Editing a helical minibinder against a streptococcal DUF1934 protein

The starting design was a 77-residue minibinder whose two helices lay against a site made mostly of β-strands on its target, a DUF1934 domain-containing protein from Streptococcus.

Target sequence: MQIHLRNEIDLDGQREVIDQTHPVDVTEKNGFSYFIFVNEEKERVVIKCNDQELIMTRFSSPKSVLRFHREVQALVTIPTPMGIQHFMTKTSKFIFDKTNHSIKLDYVLKQPDSESQNIFAKYQLELTWF

Starting design: MLTEEERRRRREEVRERFKRRLEPLMKAFEKALEKLARSASGDDPELREEAAALAREFAIVYAAFYMYFFLSGKSPQ

Predicted starting complex, target first:
């Protein structure tokens, strides 16, 4: 099987798109679907997904984790050169379509203090496997 | 349809755009910290606020870069 990843960002009105296709292992366990592939940097990536949430794990050193949830904001911790920063993902579209083999997420990053978005970026992530 | 080489080139172009946004912010932040260190009182509320604003903007742009490239496997360099 192959997985096609389309990641789109709109940052300050500048739209950028990345497309990738990887060999993928797809399994199901305990109500979750697992998508396992190797990225361009030769790191294993596991995407764990059901109808409510999606968790991405990149097996870098150290391991990196991103979380998305259909109904609630999810915590993300990002190491930066200026220290560890905490954000929340806020997901406005979460579609997991097992029949048509697609996942679609629309989301933004927000600061936990929530007065404003801490980034002006909007993201669209589409995953298809075939 | 883009070839894999064309897709890779586009990913590198986007990475360079993010780096070009991040570098001036880091340099401006470092300069603000230098001014704070040279302040006669060591306490300048305007400079502290400037440094904090630059750090926040850097974190926002860096996080955008981090999220966007997470699945592609490129890391910030």

Helix 1 of the binder ran alongside target residues L11 to D19, and its R11 and R17 formed salt bridges with target E40 and E16. Helix 2 made most of the nonpolar contacts. Its F58 and Y62 met the target loop around P81, M67 sat among target L66, F68, Y107, L109 and Y123, and Y68 through L71 reached target I9, I18, M56 and their neighbors.

All structures were computed, and every verdict on binding is a prediction from a score of the modeled interface, not a measurement. Each round was compared with the parent sequence, meaning the best design up to that point.

Round 1, M67R/Y68R, was inferior by the score. Binder M67 had filled a hydrophobic pocket, whereas R67 found no lasting partner. Y68 had touched target N7, I9, E16 and I18, and R68 kept only I18. Charged side chains probably suited these largely nonpolar sites poorly, though the two edits could not be judged separately.

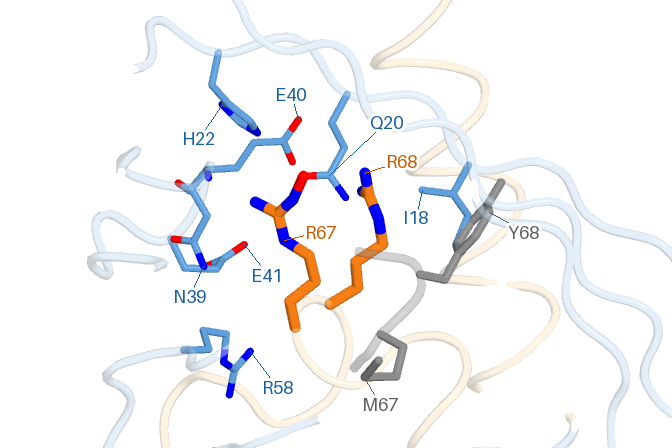
M67R/Y68R near target I18, E40 and R58, with the old binder laid onto the new pose, old side chains in gray, new ones in orange and target residues in blue. Dashes in these pictures mark polar contacts in a single prediction; the text follows the consensus of the predictions, so the two can differ.

In round 2, F18Y/F58M/F69L scored about level with the parent sequence and was not kept. Binder Y18 retained the contact with target L11, M58 held target M82 but not P81, and L69 left target I18 and only grazed R58. All three remained uncharged and fairly bulky, which may explain the tolerance.

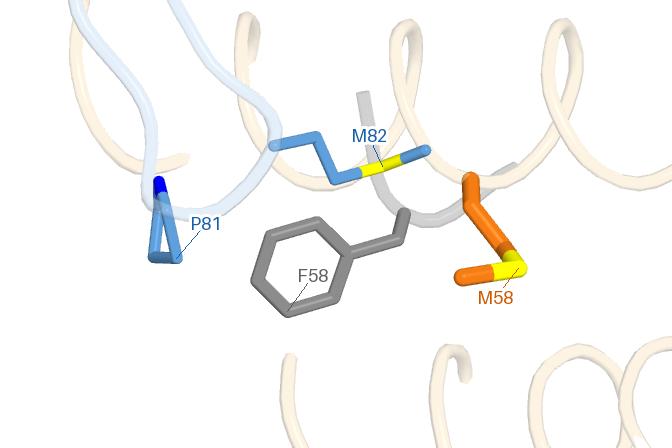
F58M beside target P81 and M82.

R11I/Y66L, in round 3, gave an inferior score. Binder R11 had rested on target I18 and paired with E40, and isoleucine did neither, although binder R7 took up a salt bridge with E40. Y66 had hydrogen-bonded to target S64 and lain against I78 and P79, which the shorter leucine hardly reached. Either loss of reach could have mattered.

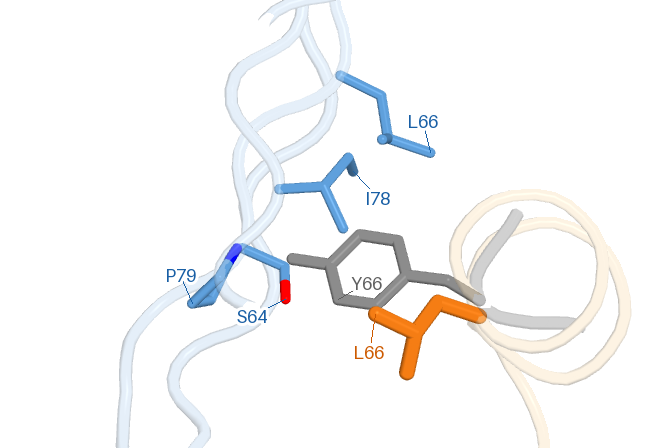
Y66L with target S64, L66, I78 and P79.

Round 4 tested F18R alone, and by the score it was inferior. The binder's phenylalanine had leaned on target L11, while the arginine merely brushed E16. Binder R7, R11 and V14 also lost contacts, suggesting that a ring here, whether phenylalanine or tyrosine, helped seat helix 1.

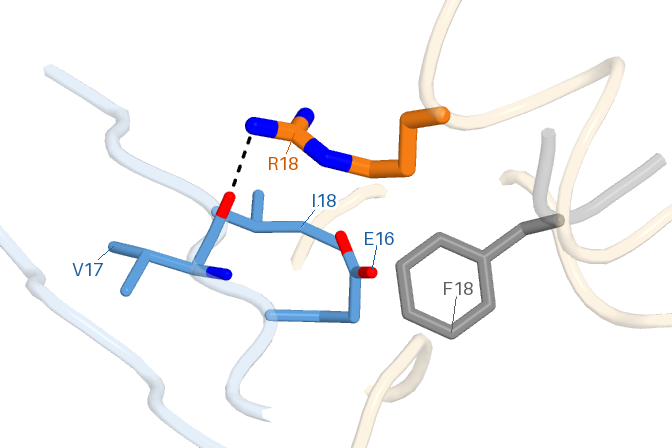
F18R near target E16, V17 and I18, with the old binder laid onto the new pose.

Round 5 introduced R7E/R10Q/A64Q, which was superior by the score. Binder R7 had simply lain against target D19, whereas E7 also reached Q20 and hydrogen-bonded to the side chain and backbone of T21. R10 had lacked a regular partner, but Q10 bonded to the backbone of target V17 and D19 and to the D19 side chain. Q64 kept alanine's main-chain bond to target Y123, and added contacts with L11 and A121 and a bond to the F120 backbone.

Exposed strand backbone offers hydrogen-bonding partners that glutamine and glutamate can satisfy, which plausibly accounted for the gain. No one edit could be credited, and all three entered the parent sequence.

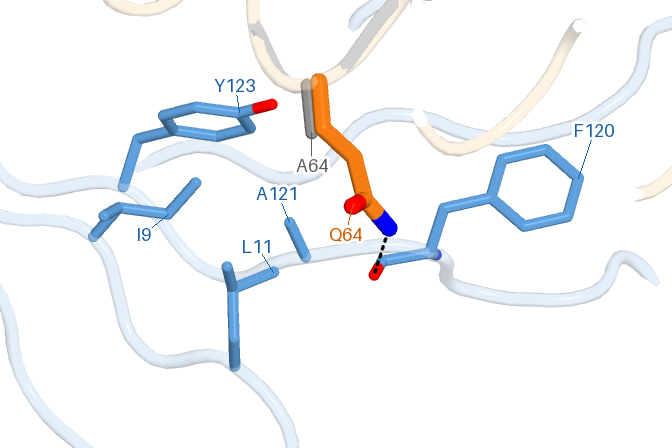
A64Q among target I9, L11, F120, A121 and Y123.

With E7W/A55L/G73K, round 6 was far inferior by the score. Binder W7 touched target V17 in place of glutamate's bonds to T21, and Q10 lost its hold on V17. L55 reached target M82 and K73 paired with target E40, where the old residues had made only glancing contact. Those additions apparently could not offset the weakened helix 1 network.

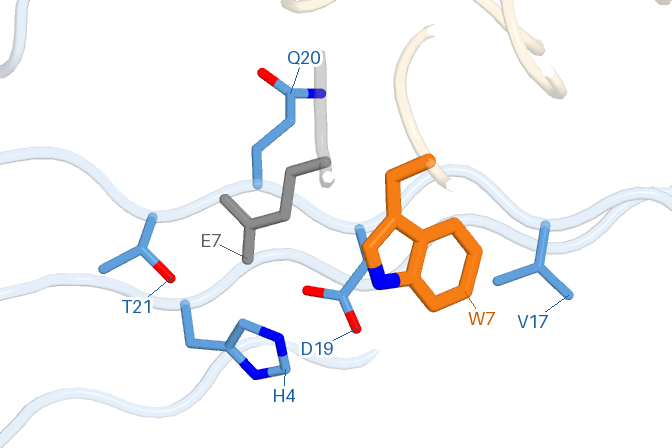
E7W near target H4, V17, D19, Q20 and T21.

The single edit of round 7, F69W, proved inferior by the score. Both rings lay against target I18, so the larger one gained no new partner. Neighboring binder Y68 lost a hydrogen bond to target N7 and its contact with Y123, so the extra bulk may have disturbed the end of helix 2.

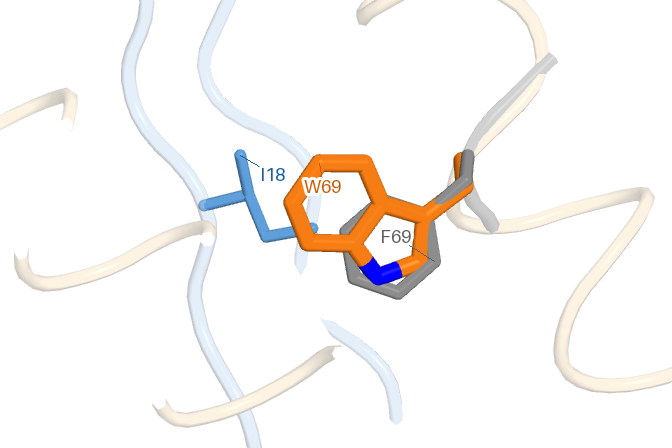
F69W against target I18.

Round 8 combined E7Y/F70V/G73W, and the score was far inferior. Binder Y7 kept target D19 but lost the bonds to T21. F70 had spanned target M56, R58, S64, V65 and L66, of which the small valine reached only M56 and L66. The main-chain bond to target R58 now came from W73. Lost polar anchoring and lost surface coverage were both plausible causes.

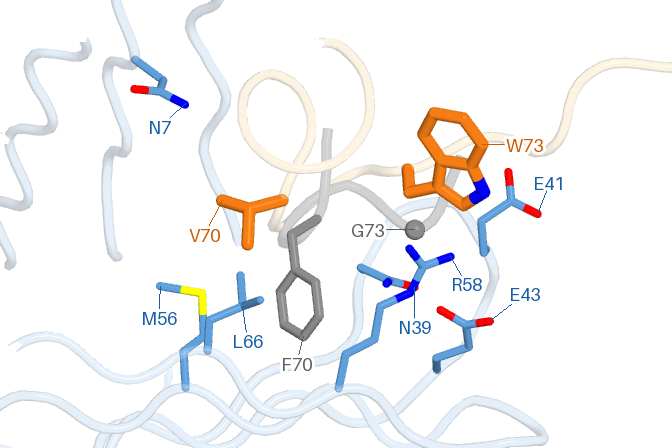
F70V/G73W with target N39, E41, M56, R58 and L66.

V14I, in round 9, added just one methylene group yet was inferior by the score. Binder V14 had fitted against target E16 and I18, while isoleucine only skimmed E16. Binder L2 and Q10 lost contacts too, as though the larger side chain had nudged helix 1 away from the strand.

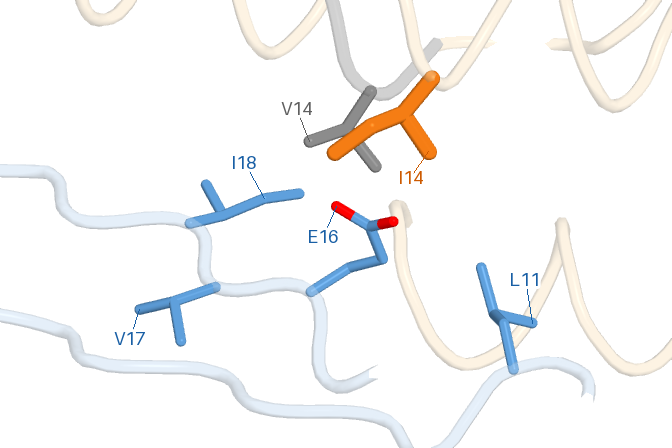
V14I beside target L11, E16, V17 and I18.

Round 10, R17A/M67D/L71H, came out far inferior by the score. The binder could not be placed reliably, so its new contacts were unknown. The edits removed the arginine that paired with target E16, put a charge in place of the pocket-filling methionine, and made polar a position that had touched target L5, I47, M56 and L125. Any of these could have contributed.

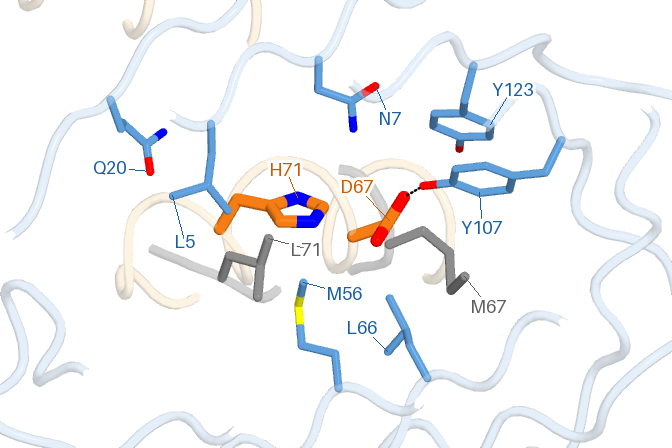
L71H/M67D with target L5, N7, M56, L66, Y107 and Y123.

In round 11, L71P was superior by the score and joined the parent sequence. Binder P71 kept leucine's contacts with target L5 and M56, gave up I47 and L125, and gained a main-chain hydrogen bond to N39. Proline often disrupts helices, but so near the end of helix 2 its rigidity may have favored a useful backbone shape while preserving some nonpolar contact.

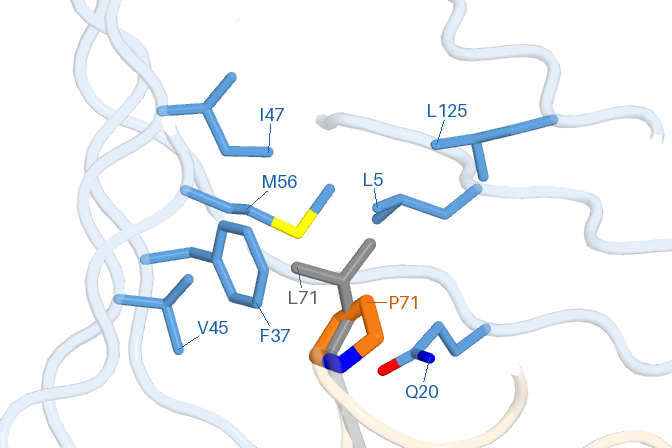
L71P near target L5, F37, V45, I47, M56 and L125.

F58M/A63K made round 12 far inferior by the score, and modeling gave no dependable placement. Binder F58 had covered target P81 and M82, and A63 had sat against F87. Because F58M had been tolerated in round 2, albeit among different edits, the likelier cause was a long, charged lysine at a snug nonpolar site.

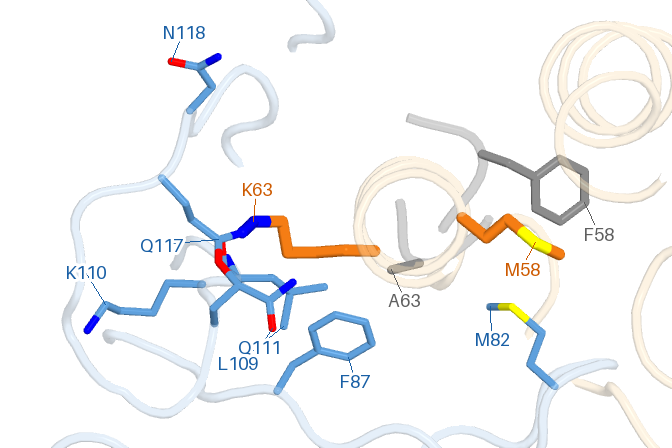
A63K/F58M with target M82, F87, L109 and Q111.

The score for round 13, R21M/Q64L, was far inferior. Binder M21 made a fuller contact with target L11 than arginine had. L64 lay against target I119, F120 and A121 and kept the main-chain bond to Y123, but it left L11 and could not reproduce glutamine's bond to the F120 backbone. That bond may have been worth more than the added nonpolar contact, though R21M could share the blame.

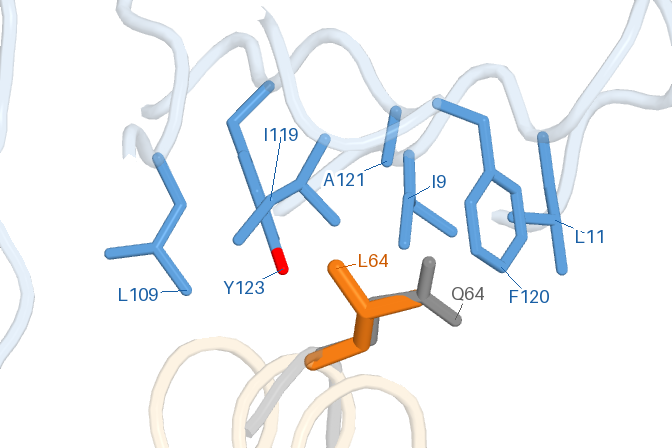
Q64L among target L11, I119, F120, A121 and Y123.

Round 14 tried F70Y, which left the score essentially unchanged and was not adopted. The binder's ring still covered target M56, R58, S64 and L66, and its new hydroxyl bonded to S64 and the V65 backbone. Binder Y68 meanwhile lost a bond to target N7 and its contact with Y123, so gains and losses may have canceled.

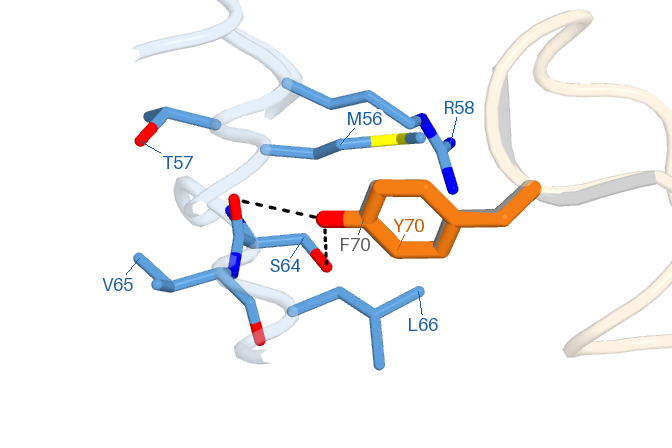
F70Y with target M56, R58, S64, V65 and L66.

F58Y/Y68L, in round 15, earned a superior score, and both edits were carried forward. Binder Y58 covered target P81 and M82 just as phenylalanine had. L68 kept target N7, E8, I9 and I18 and the main-chain bond to N7, but shed tyrosine's side-chain hydrogen bonds and its contacts with E16 and Y123. Nearby, binder M67 gained a main-chain bond to target N7, and Q64 reached I9. The smaller leucine may have let helix 2 settle more closely, but its effect was not isolated from that of F58Y.

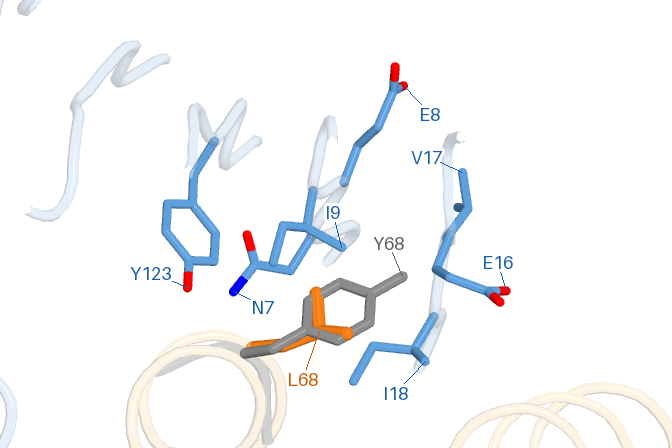
Y68L among target N7, E8, I9, E16, I18 and Y123.

Round 16 made the edits E4D/M67E and was far inferior by the score. Binder position 4 went from a faint contact with target T21 to no persistent one. Binder E67 abandoned the pocket of target L66, F68, V76, Y107, L109 and Y123, making a main-chain bond to R58 instead, and the whole pose shifted. As with arginine and aspartate at this position, the cost of burying a charge was the likely explanation.

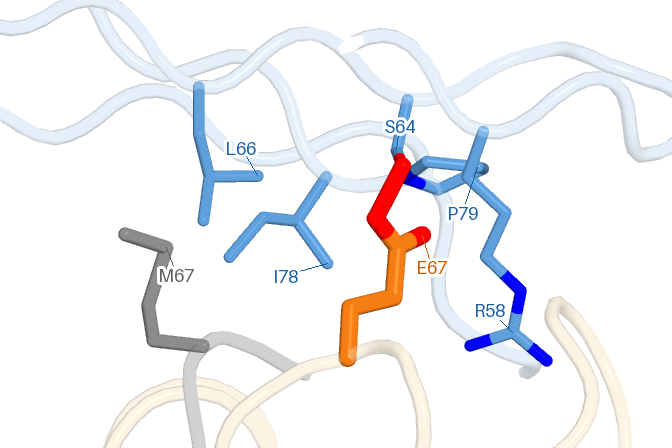
M67E near target R58, S64, L66, I78 and P79, with the old binder laid onto the new pose.

For round 17, Q10Y/S72N/G73Y, the score was far inferior. Binder Y10 traded glutamine's bonds to target V17 and D19 for one to E16, and E7 lost its bond to the T21 backbone. N72 bonded to target Q20 and E40 where serine had bonded to N39, and Y73 lay on target R58, which glycine had scarcely touched. Disruption of the helix 1 network probably mattered, and replacing a flexible loop glycine may also have hurt.

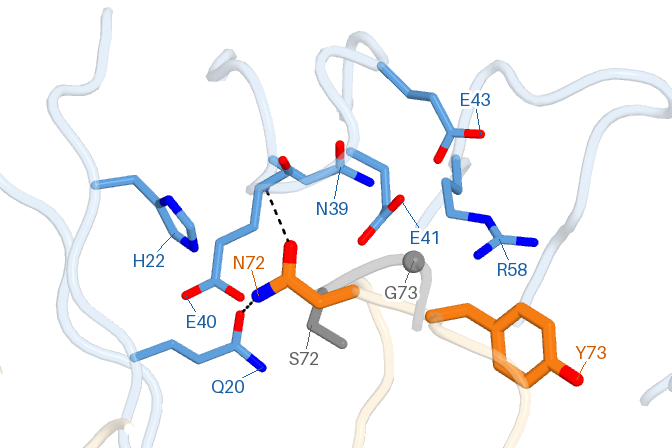
S72N/G73Y with target Q20, N39, E40, E41 and R58.

Round 18, Q10S/Y58L/A63E, was far inferior on the score. Binder S10 appeared too short to bridge target V17 and D19, and L58 kept target M82 but lost P81. E63 added target L109, F120 and a hydrogen bond to Y123 to alanine's contact with F87. That placed a carboxylate in mostly nonpolar surroundings, so the extra contacts may have come at a price.

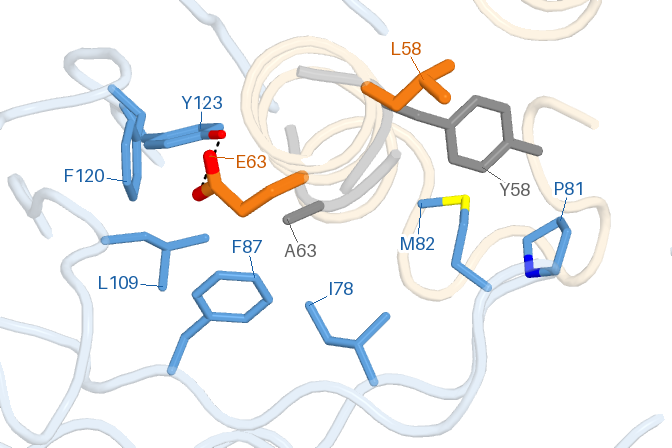
A63E/Y58L with target P81, M82, F87, L109, F120 and Y123.

In round 19, L68D was inferior by the score. Binder D68 still touched target I9 and I18, but lost leucine's contacts with N7 and E8 and the main-chain bond to N7. A short, charged side chain was presumably a poor match for the two isoleucines.

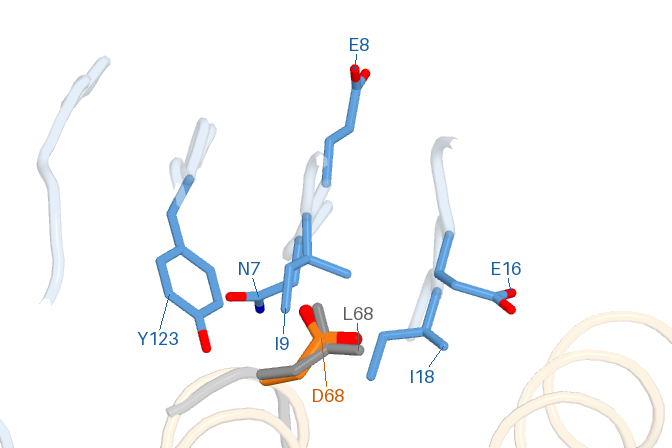
L68D with target N7, E8, I9, E16, I18 and Y123.

The best design overall was the one from round 15, carrying R7E/R10Q/F58Y/A64Q/Y68L/L71P. It was far superior to the starting design by the score, and its interface was predicted with confidence.

Final design: MLTEEEERRQREEVRERFKRRLEPLMKAFEKALEKLARSASGDDPELREEAAALAREYAIVYAQFYMLFFPSGKSPQ

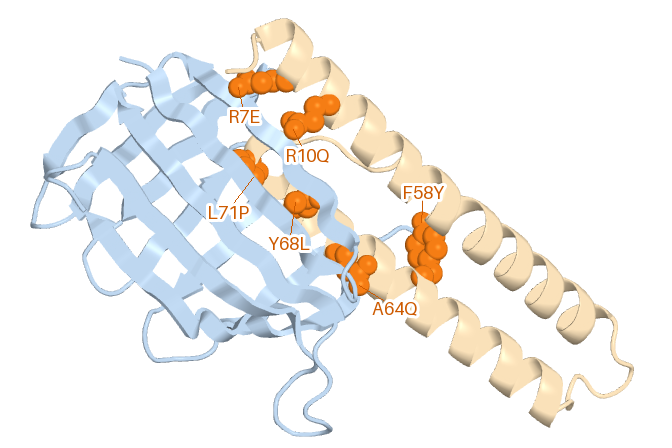
The whole final complex, with the target in pale blue, the binder in pale orange and side chains that differ from the start as orange spheres.

The predictions favored a binder with a nonpolar core on helix 2. That meant methionine at binder position 67 for the pocket around target L66, F68 and Y123, leucine at 68 against target I9 and I18, and phenylalanine or tyrosine at 70 across target M56 and R58. Proline suited position 71. The best design also kept alanine at 63 against target F87, and tyrosines at 58, 62 and 66 along the target stretch from I78 to M82.

Around that core, the predictions favored side chains that hydrogen-bond to the target's strands: binder E7 to target T21, Q10 to V17 and D19, and Q64 to F120, although these were only gained as a set. Binder R11 and R17 supplied salt bridges to target E40 and E16. The changes to avoid were arginine at binder position 18 and extra bulk at 14 or 69, along with charge at 63, 67 or 68, where the evidence for 63 and 67 came from combined edits. Every design that replaced binder E7, Q10, Q64 or G73 was also far inferior by the score, always with other edits present.